Mutating a nanobody against a TonB C-terminal domain

The target is a TonB C-terminal domain-containing protein from Myxococcota, or possibly one domain of it. Its binding site is largely helical, with a nonpolar patch (Ala79, Cys80, Ala83, Met87) bordered by charged residues (Glu76, Arg84, Lys86). All structures and changes in binding described here are computed, and none has been confirmed by measurement.

Target sequence: MNGRLEPALIQKIVRANFDGMRKCYEAGLARNARLEGRVATRFVIEQDGTVSDAVPVSDPAVGSTGPGDVPLPDAEVTACVAARLKMLRFPEPNGGIVRVVYPIVFHPGN

Starting nanobody, the first lead: DVQLVESGGGLVQPGGSLRLSCAASESIFNVILLAWYRQGPGEQRELVAVIFSSGFPIYADSVKGRFTISRDNAKNMVYLLMSNLRPEDTAVYYCNRLEPGPWGQGTQVTVSS

Here is the predicted structure of the unmutated complex.
Amino acid sequence: MNGRLEPALIQKIVRANFDGMRKCYEAGLARNARLEGRVATRFVIEQDGTVSDAVPVSDPAVGSTGPGDVPLPDAEVTACVAARLKMLRFPEPNGGIVRVVYPIVFHPGN
Amino acid sequence: DVQLVESGGGLVQPGGSLRLSCAASESIFNVILLAWYRQGPGEQRELVAVIFSSGFPIYADSVKGRFTISRDNAKNMVYLLMSNLRPEDTAVYYCNRLEPGPWGQGTQVTVSS
């Protein structure tokens, strides 16, 4: 069943909780000070607004924001971002579940 | 998959503390991520805390500052130290991976005055 949520609302909620995902990246920077790249996560917003099936996307074409961005090479950071997304709550989708692919690009100094 | 057995639950007053334990059937040394989930009455199971192989922890906002997750690789144990417990922490608690394998029996935590 394909539910409906405004994409802007999804972005707003993820952005409001971005500090937690930034902390995932900062922990990775402690291991590798030059760490950077795209973390793309596939997740499902259930009918009750909870998140399930939050997994990193390994396909380099999925969630790409353009030429030159590359997947972030740290499995702990990518798992941490997925865990943070799995902790989020959304408004109940209209008419079913919502499947999302959400990319986040990290650069040193941000 | 690694078998995970939860224990340490019980009845506690608001403001009290409990330590939950999760015993793994195999070495957890190479397991990148282990987690505690909980399921309250009539609710979906939710992720509460995560501990990475590096020792880095993350917490749901609802428990941050009150719960502490840790792991002891030598004993193949994961712990959840719960402090300043509130009635809304009442749930069956489970440990698992982020992409969950089979769920164990869980351990009941009841916070009631």

Numbering is sequential along each chain and follows no antibody scheme.

With S54P/L98V, binding is likely to be far poorer. In the current lead, CDR2 Ser54 hydrogen-bonds to target Glu76, while CDR3 Leu98 lies against target Ala82 and Ala83 and makes a backbone hydrogen bond to Lys86. Proline cannot donate a hydrogen bond and valine has less reach, but the mutant has no reliable docked structure to show which matters.

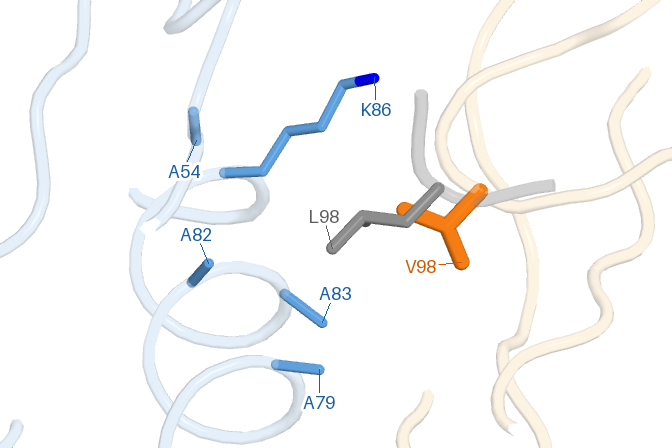
L98V beside target Ala82, Ala83 and Lys86, with the old side chain gray, the new one orange and the target's residues blue. Throughout, dashed lines are the polar contacts of just the one model drawn; the description keeps to bonds found in a majority of the models.

The F52I/L98S mutant is predicted to be a worse binder than the current lead. CDR2 Phe52 covers target Glu76, Ala79 and Cys80, whereas isoleucine misses Ala79. Ser98 gives up leucine's packing and only grazes target Lys86. A new hydrogen bond from binder Ser53 to Glu76 apparently cannot offset the lost nonpolar contact.

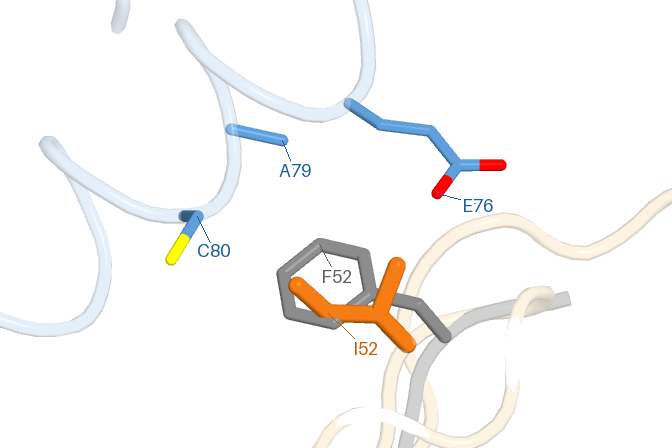
F52I beside target Glu76, Ala79 and Cys80.

L33D/F56L is expected to bind much less tightly. CDR1 Leu33 rests on target Ala79, and CDR2 Phe56 on target Ala27. Burying aspartate against alanine could be costly, though the mutant cannot be placed with confidence and either mutation may be responsible.

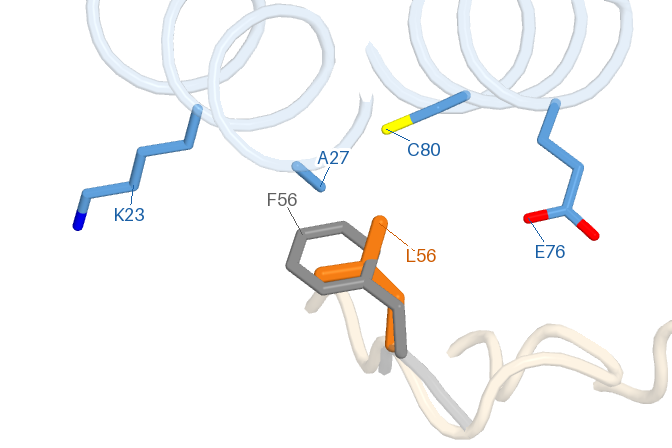
F56L beside target Lys23, Ala27, Glu76 and Cys80.

Y59W makes the modelled binder stickier toward the target. CDR2 Tyr59 only brushes target Arg84 and Met87, while Trp59 makes a backbone hydrogen bond to Arg84. The larger ring may help by adjusting how this stretch sits. The mutant becomes the current lead.

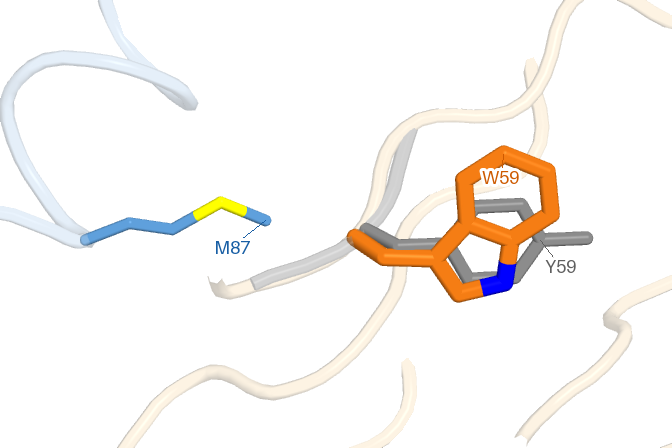
Y59W beside target Met87.

F52A lowers predicted binding. Alanine keeps contact with target Glu76 but cannot reach Ala79 or Cys80, and framework Leu47 leaves target Ala83. Binder Ile32 and Leu33 gain some packing, but a methyl group seems too small for this spot.

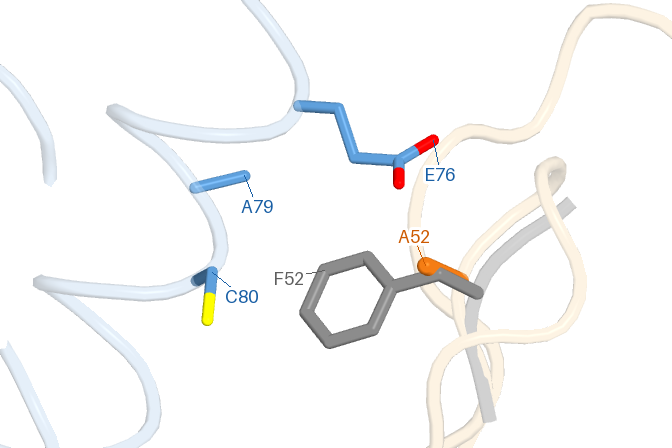
F52A beside target Glu76, Ala79 and Cys80.

As for I32T, the binder ends up with weaker computed binding. CDR1 Ile32 lightly touches target Ala75, Glu76 and Ala79, and the smaller, more polar threonine holds no lasting contact. Even a glancing nonpolar contact appears useful here.

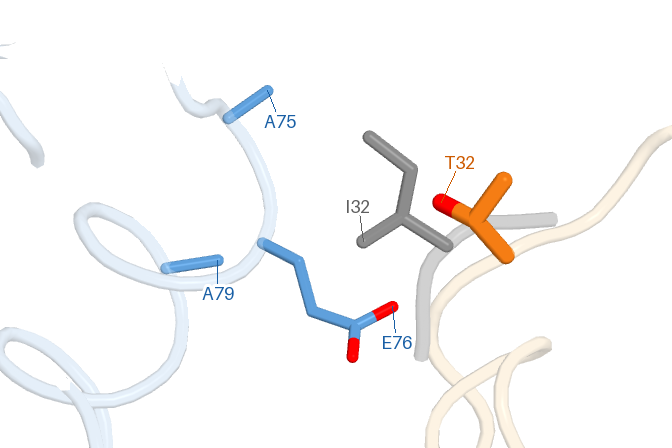
I32T beside target Ala75, Glu76 and Ala79.

If F56Y/W59Y is made, binding is likely to be poorer. Tyr56 stays on target Cys80 and trades contact with Ala27 for a hydrogen bond to Arg84. Restoring Tyr59 removes the backbone bond that Trp59 makes to the same arginine, which may be the real cost.

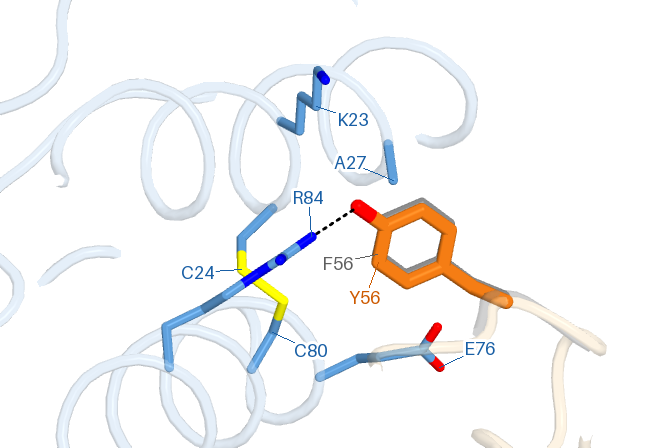
F56Y beside target Ala27, Cys80 and Arg84.

The F52L/W59Y mutant is predicted to be a better binder than the current lead. Leu52 keeps only target Cys80 among phenylalanine's partners, and Tyr59 again lacks the bond to Arg84. However, binder Ile32, Leu33 and Val50 settle onto target Glu76, Ala79 and Ala83, respectively, while Leu47 leaves Ala83. This mutant becomes the current lead. It differs from the start only by F52L, so leucine earns the credit, perhaps by filling the space while letting its neighbors approach.

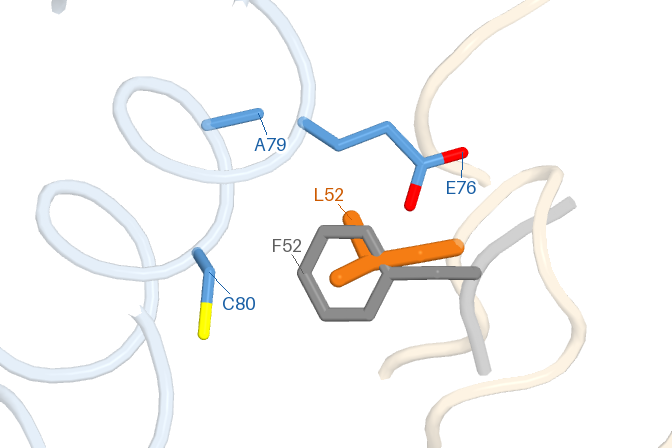
F52L beside target Glu76, Ala79 and Cys80.

S54D/Y59R is expected to bind far less tightly. Ser54 bonds to target Glu76 through both backbone and side chain, while Tyr59 skims target Met87. Aspartate would face a like charge in Glu76, and arginine could meet one in Arg84. No dependable complex emerges to confirm either repulsion.

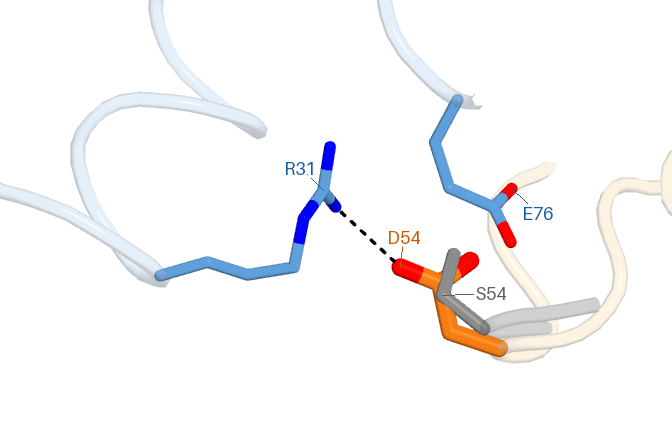
S54D beside target Arg31 and Glu76.

F56Y alone leaves the modelled binder about as sticky as before. The ring again stays on target Cys80 and exchanges Ala27 for a hydrogen bond to Arg84, while framework Glu46 loses its salt bridge to target Arg89. The even result suggests that losing Trp59 is what hurts F56Y/W59Y. The current lead keeps Phe56.

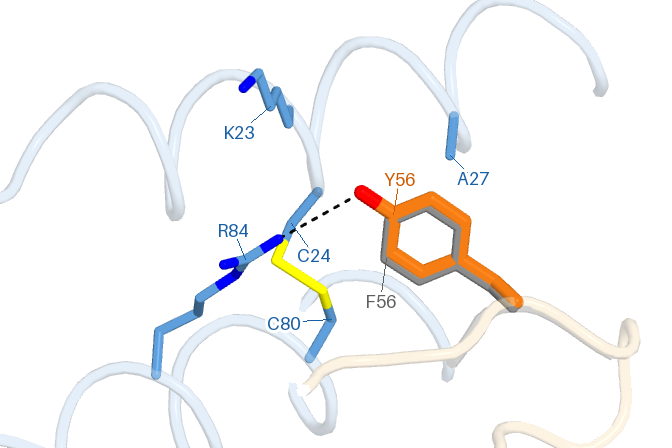
F56Y beside target Lys23, Ala27, Cys80 and Arg84.

Here L98I lowers predicted binding. Isoleucine retains the packing on target Ala83 and Lys86 and the backbone bond, but misses Ala82. Binder Ile32 and Ser53 also lose contacts with target Glu76, and the Glu46 salt bridge goes. Branching closer to the backbone seems to fit this surface less well.

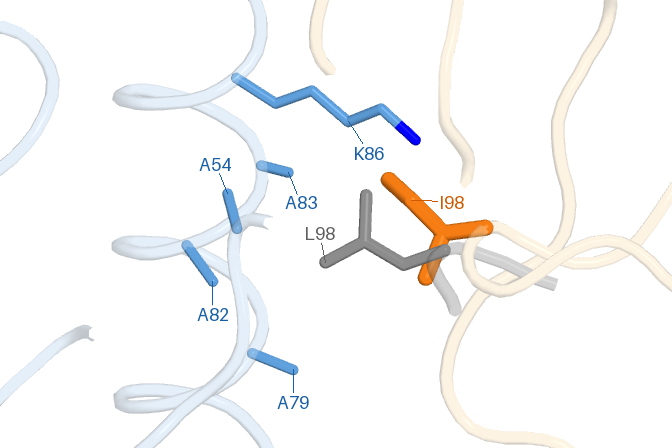
L98I beside target Ala82, Ala83 and Lys86.

With I32W/S53Y, the binder ends up with much weaker computed binding. Trp32 fails to hold isoleucine's contacts with target Ala75 and Glu76. In CDR2, Tyr53 lies against Glu76 and keeps the backbone bond, but loses serine's side-chain bond. Binder Leu98 also leaves target Ala82. Either large ring may be a poor fit.

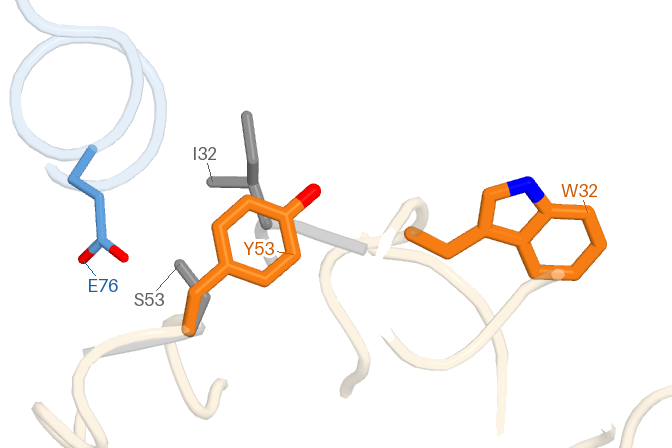
I32W/S53Y beside target Glu76, with the old binder laid onto the new pose.

If I32P is made, binding is likely to be far poorer. Proline also loses steady contact with target Ala75 and Glu76. That alone hardly explains so large a drop, and its rigid ring may additionally distort CDR1.

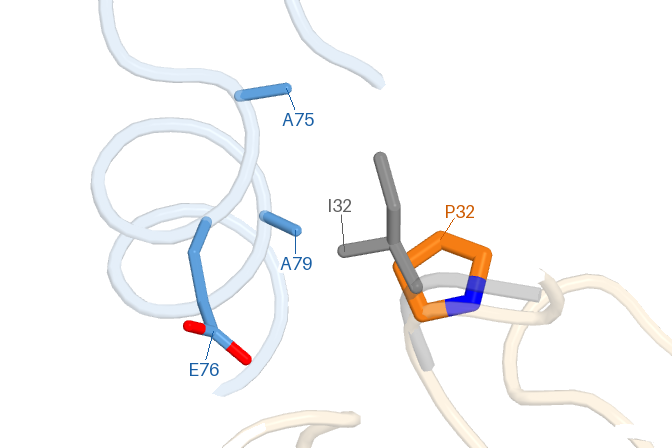
I32P beside target Ala75, Glu76 and Ala79.

The I58Y mutant is predicted to be a much worse binder than the current lead. CDR2 Ile58 nestles among target Cys80, Arg84 and Met87. With tyrosine there, no trustworthy binding arrangement is found, suggesting that the ring is too bulky for this central position.

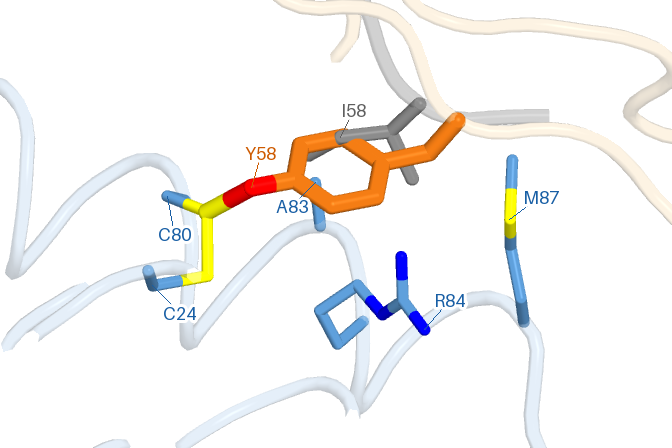
I58Y beside target Cys80, Ala83, Arg84 and Met87.

Y59D/P100R is expected to bind less tightly. Asp59, like tyrosine, hardly meets target Met87. In CDR3, Pro100 only grazes target Lys86, whereas Arg100 forms a salt bridge with target Asp53. Binder Tyr37 gains packing on Lys86, but the Glu46 salt bridge and the Leu98 backbone bond disappear, so the gains may come at the expense of existing contacts.

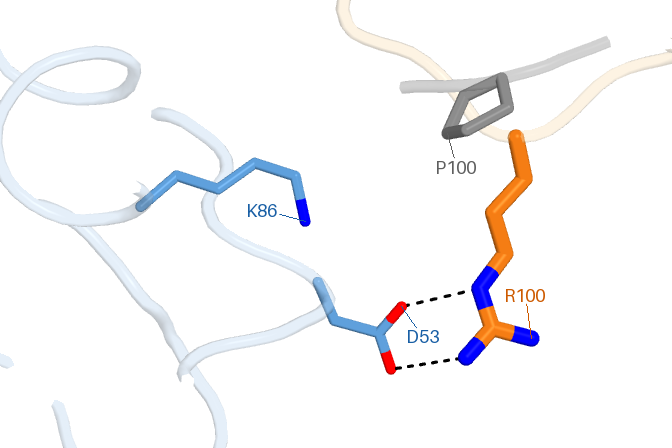
P100R beside target Asp53 and Lys86.

S53Y/Y59F makes the modelled binder far less sticky. Tyr53 leans on target Glu76 without serine's hydrogen bonds, Phe59 stays marginal at target Met87, and the Glu46 salt bridge is lost. Tyr53 appears in both this mutant and I32W/S53Y, which makes it the likelier culprit, although it is never tried alone.

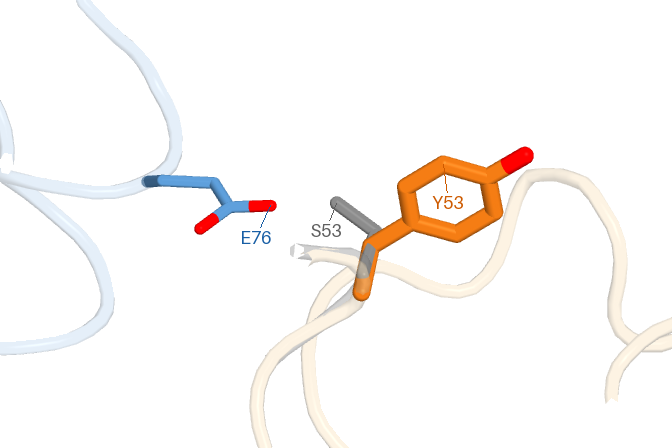
S53Y beside target Glu76.

V50E/E99D sharply lowers predicted binding. CDR2 Val50 gives up its packing on target Ala83, and CDR3 Glu99 its packing on target Val55. Their replacements form salt bridges with target Arg84 and Lys86, respectively, but the binder shifts and several other contacts break. The new charge pairs probably do not repay disturbing the nonpolar center.

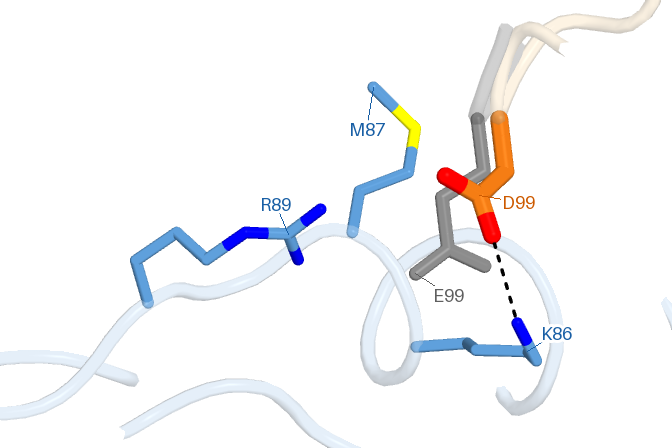
E99D beside target Lys86, Met87 and Arg89, with the old binder laid onto the new pose.

As for L33A/S53R, the binder ends up with stronger computed binding. Ala33 largely withdraws from target Ala79, which binder Ile32 now covers, and Leu52 moves from target Cys80 to Glu76. Arg53 keeps the backbone bond to Glu76 but not serine's side-chain bond. Its positive charge may suit that glutamate, although no salt bridge is seen and the Glu46 bridge is lost. The contacts do not fully explain the gain, and neither mutation can be credited alone. Both enter the current lead.

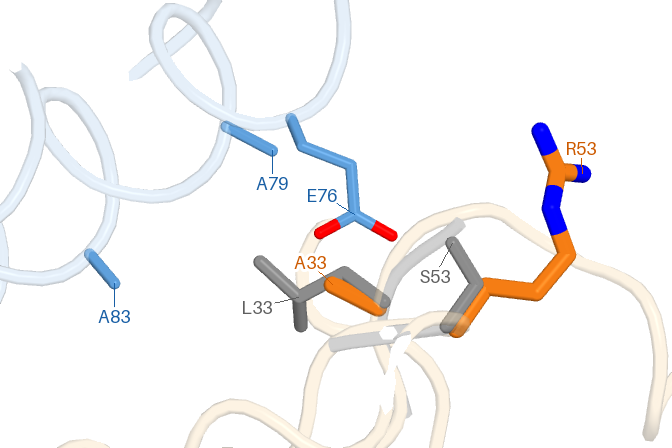
L33A/S53R beside target Glu76, Ala79 and Ala83.

If I32K/S54N is made, binding is likely to be far poorer. Lysine puts a charge where Ile32 covers target Ala75, Glu76 and Ala79, and asparagine replaces the serine bonded to Glu76. Either could disrupt this edge of the site, but the docking is too uncertain to tell.

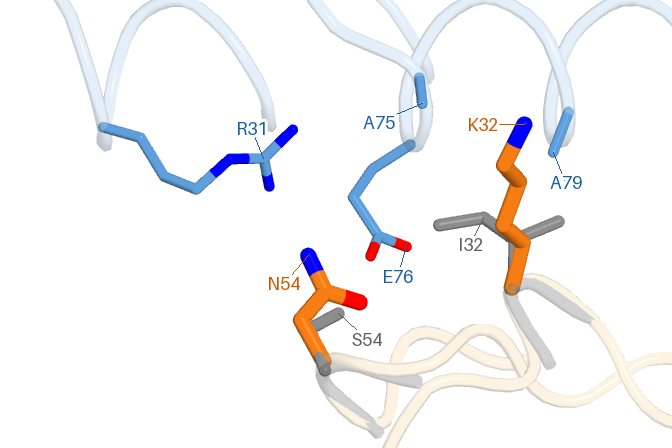
I32K/S54N beside target Arg31, Ala75, Glu76 and Ala79.

The best design overall carries L33A/F52L/S53R. Its interface is modelled with confidence, and it is predicted to bind far better than the start.

Final sequence: DVQLVESGGGLVQPGGSLRLSCAASESIFNVIALAWYRQGPGEQRELVAVILRSGFPIYADSVKGRFTISRDNAKNMVYLLMSNLRPEDTAVYYCNRLEPGPWGQGTQVTVSS

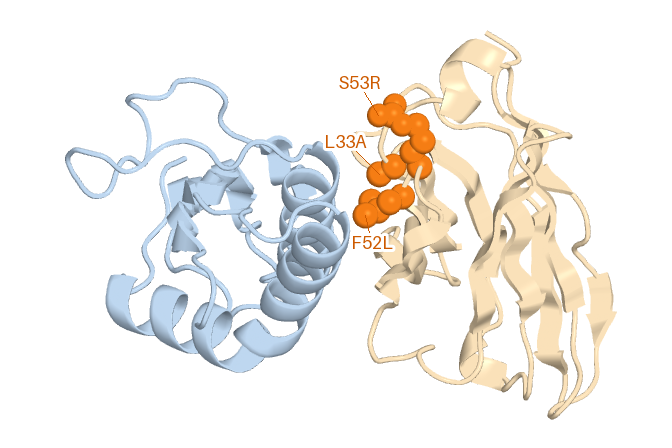
The whole final complex, with the target pale blue, the binder pale orange and side chains that differ from the start as orange spheres.

The predictions favor a binder that covers the target's helical patch with nonpolar side chains of fitting shape: Ile32 on Ala75, Glu76 and Ala79, Val50 on Ala83, Ile58 among Cys80, Arg84 and Met87, and Leu98 on Ala83 with a backbone bond to Lys86. At binder position 52, leucine is preferred to phenylalanine or alanine, while position 56 accepts phenylalanine or tyrosine over target Cys80. Target Glu76 is well served by hydrogen bonds from binder Ser54 and the backbone of residue 53, where arginine does well together with Ala33. Tryptophan at binder position 59 helps the starting design but is untested with Leu52.

The predictions argue against threonine or proline at binder position 32, tyrosine at 58 and isoleucine at 98. Evidence from paired mutations also cautions against replacing Ser54, placing tyrosine at 53, putting acidic side chains against the alanine-rich surface, and adding salt bridges at the cost of existing packing or backbone bonds.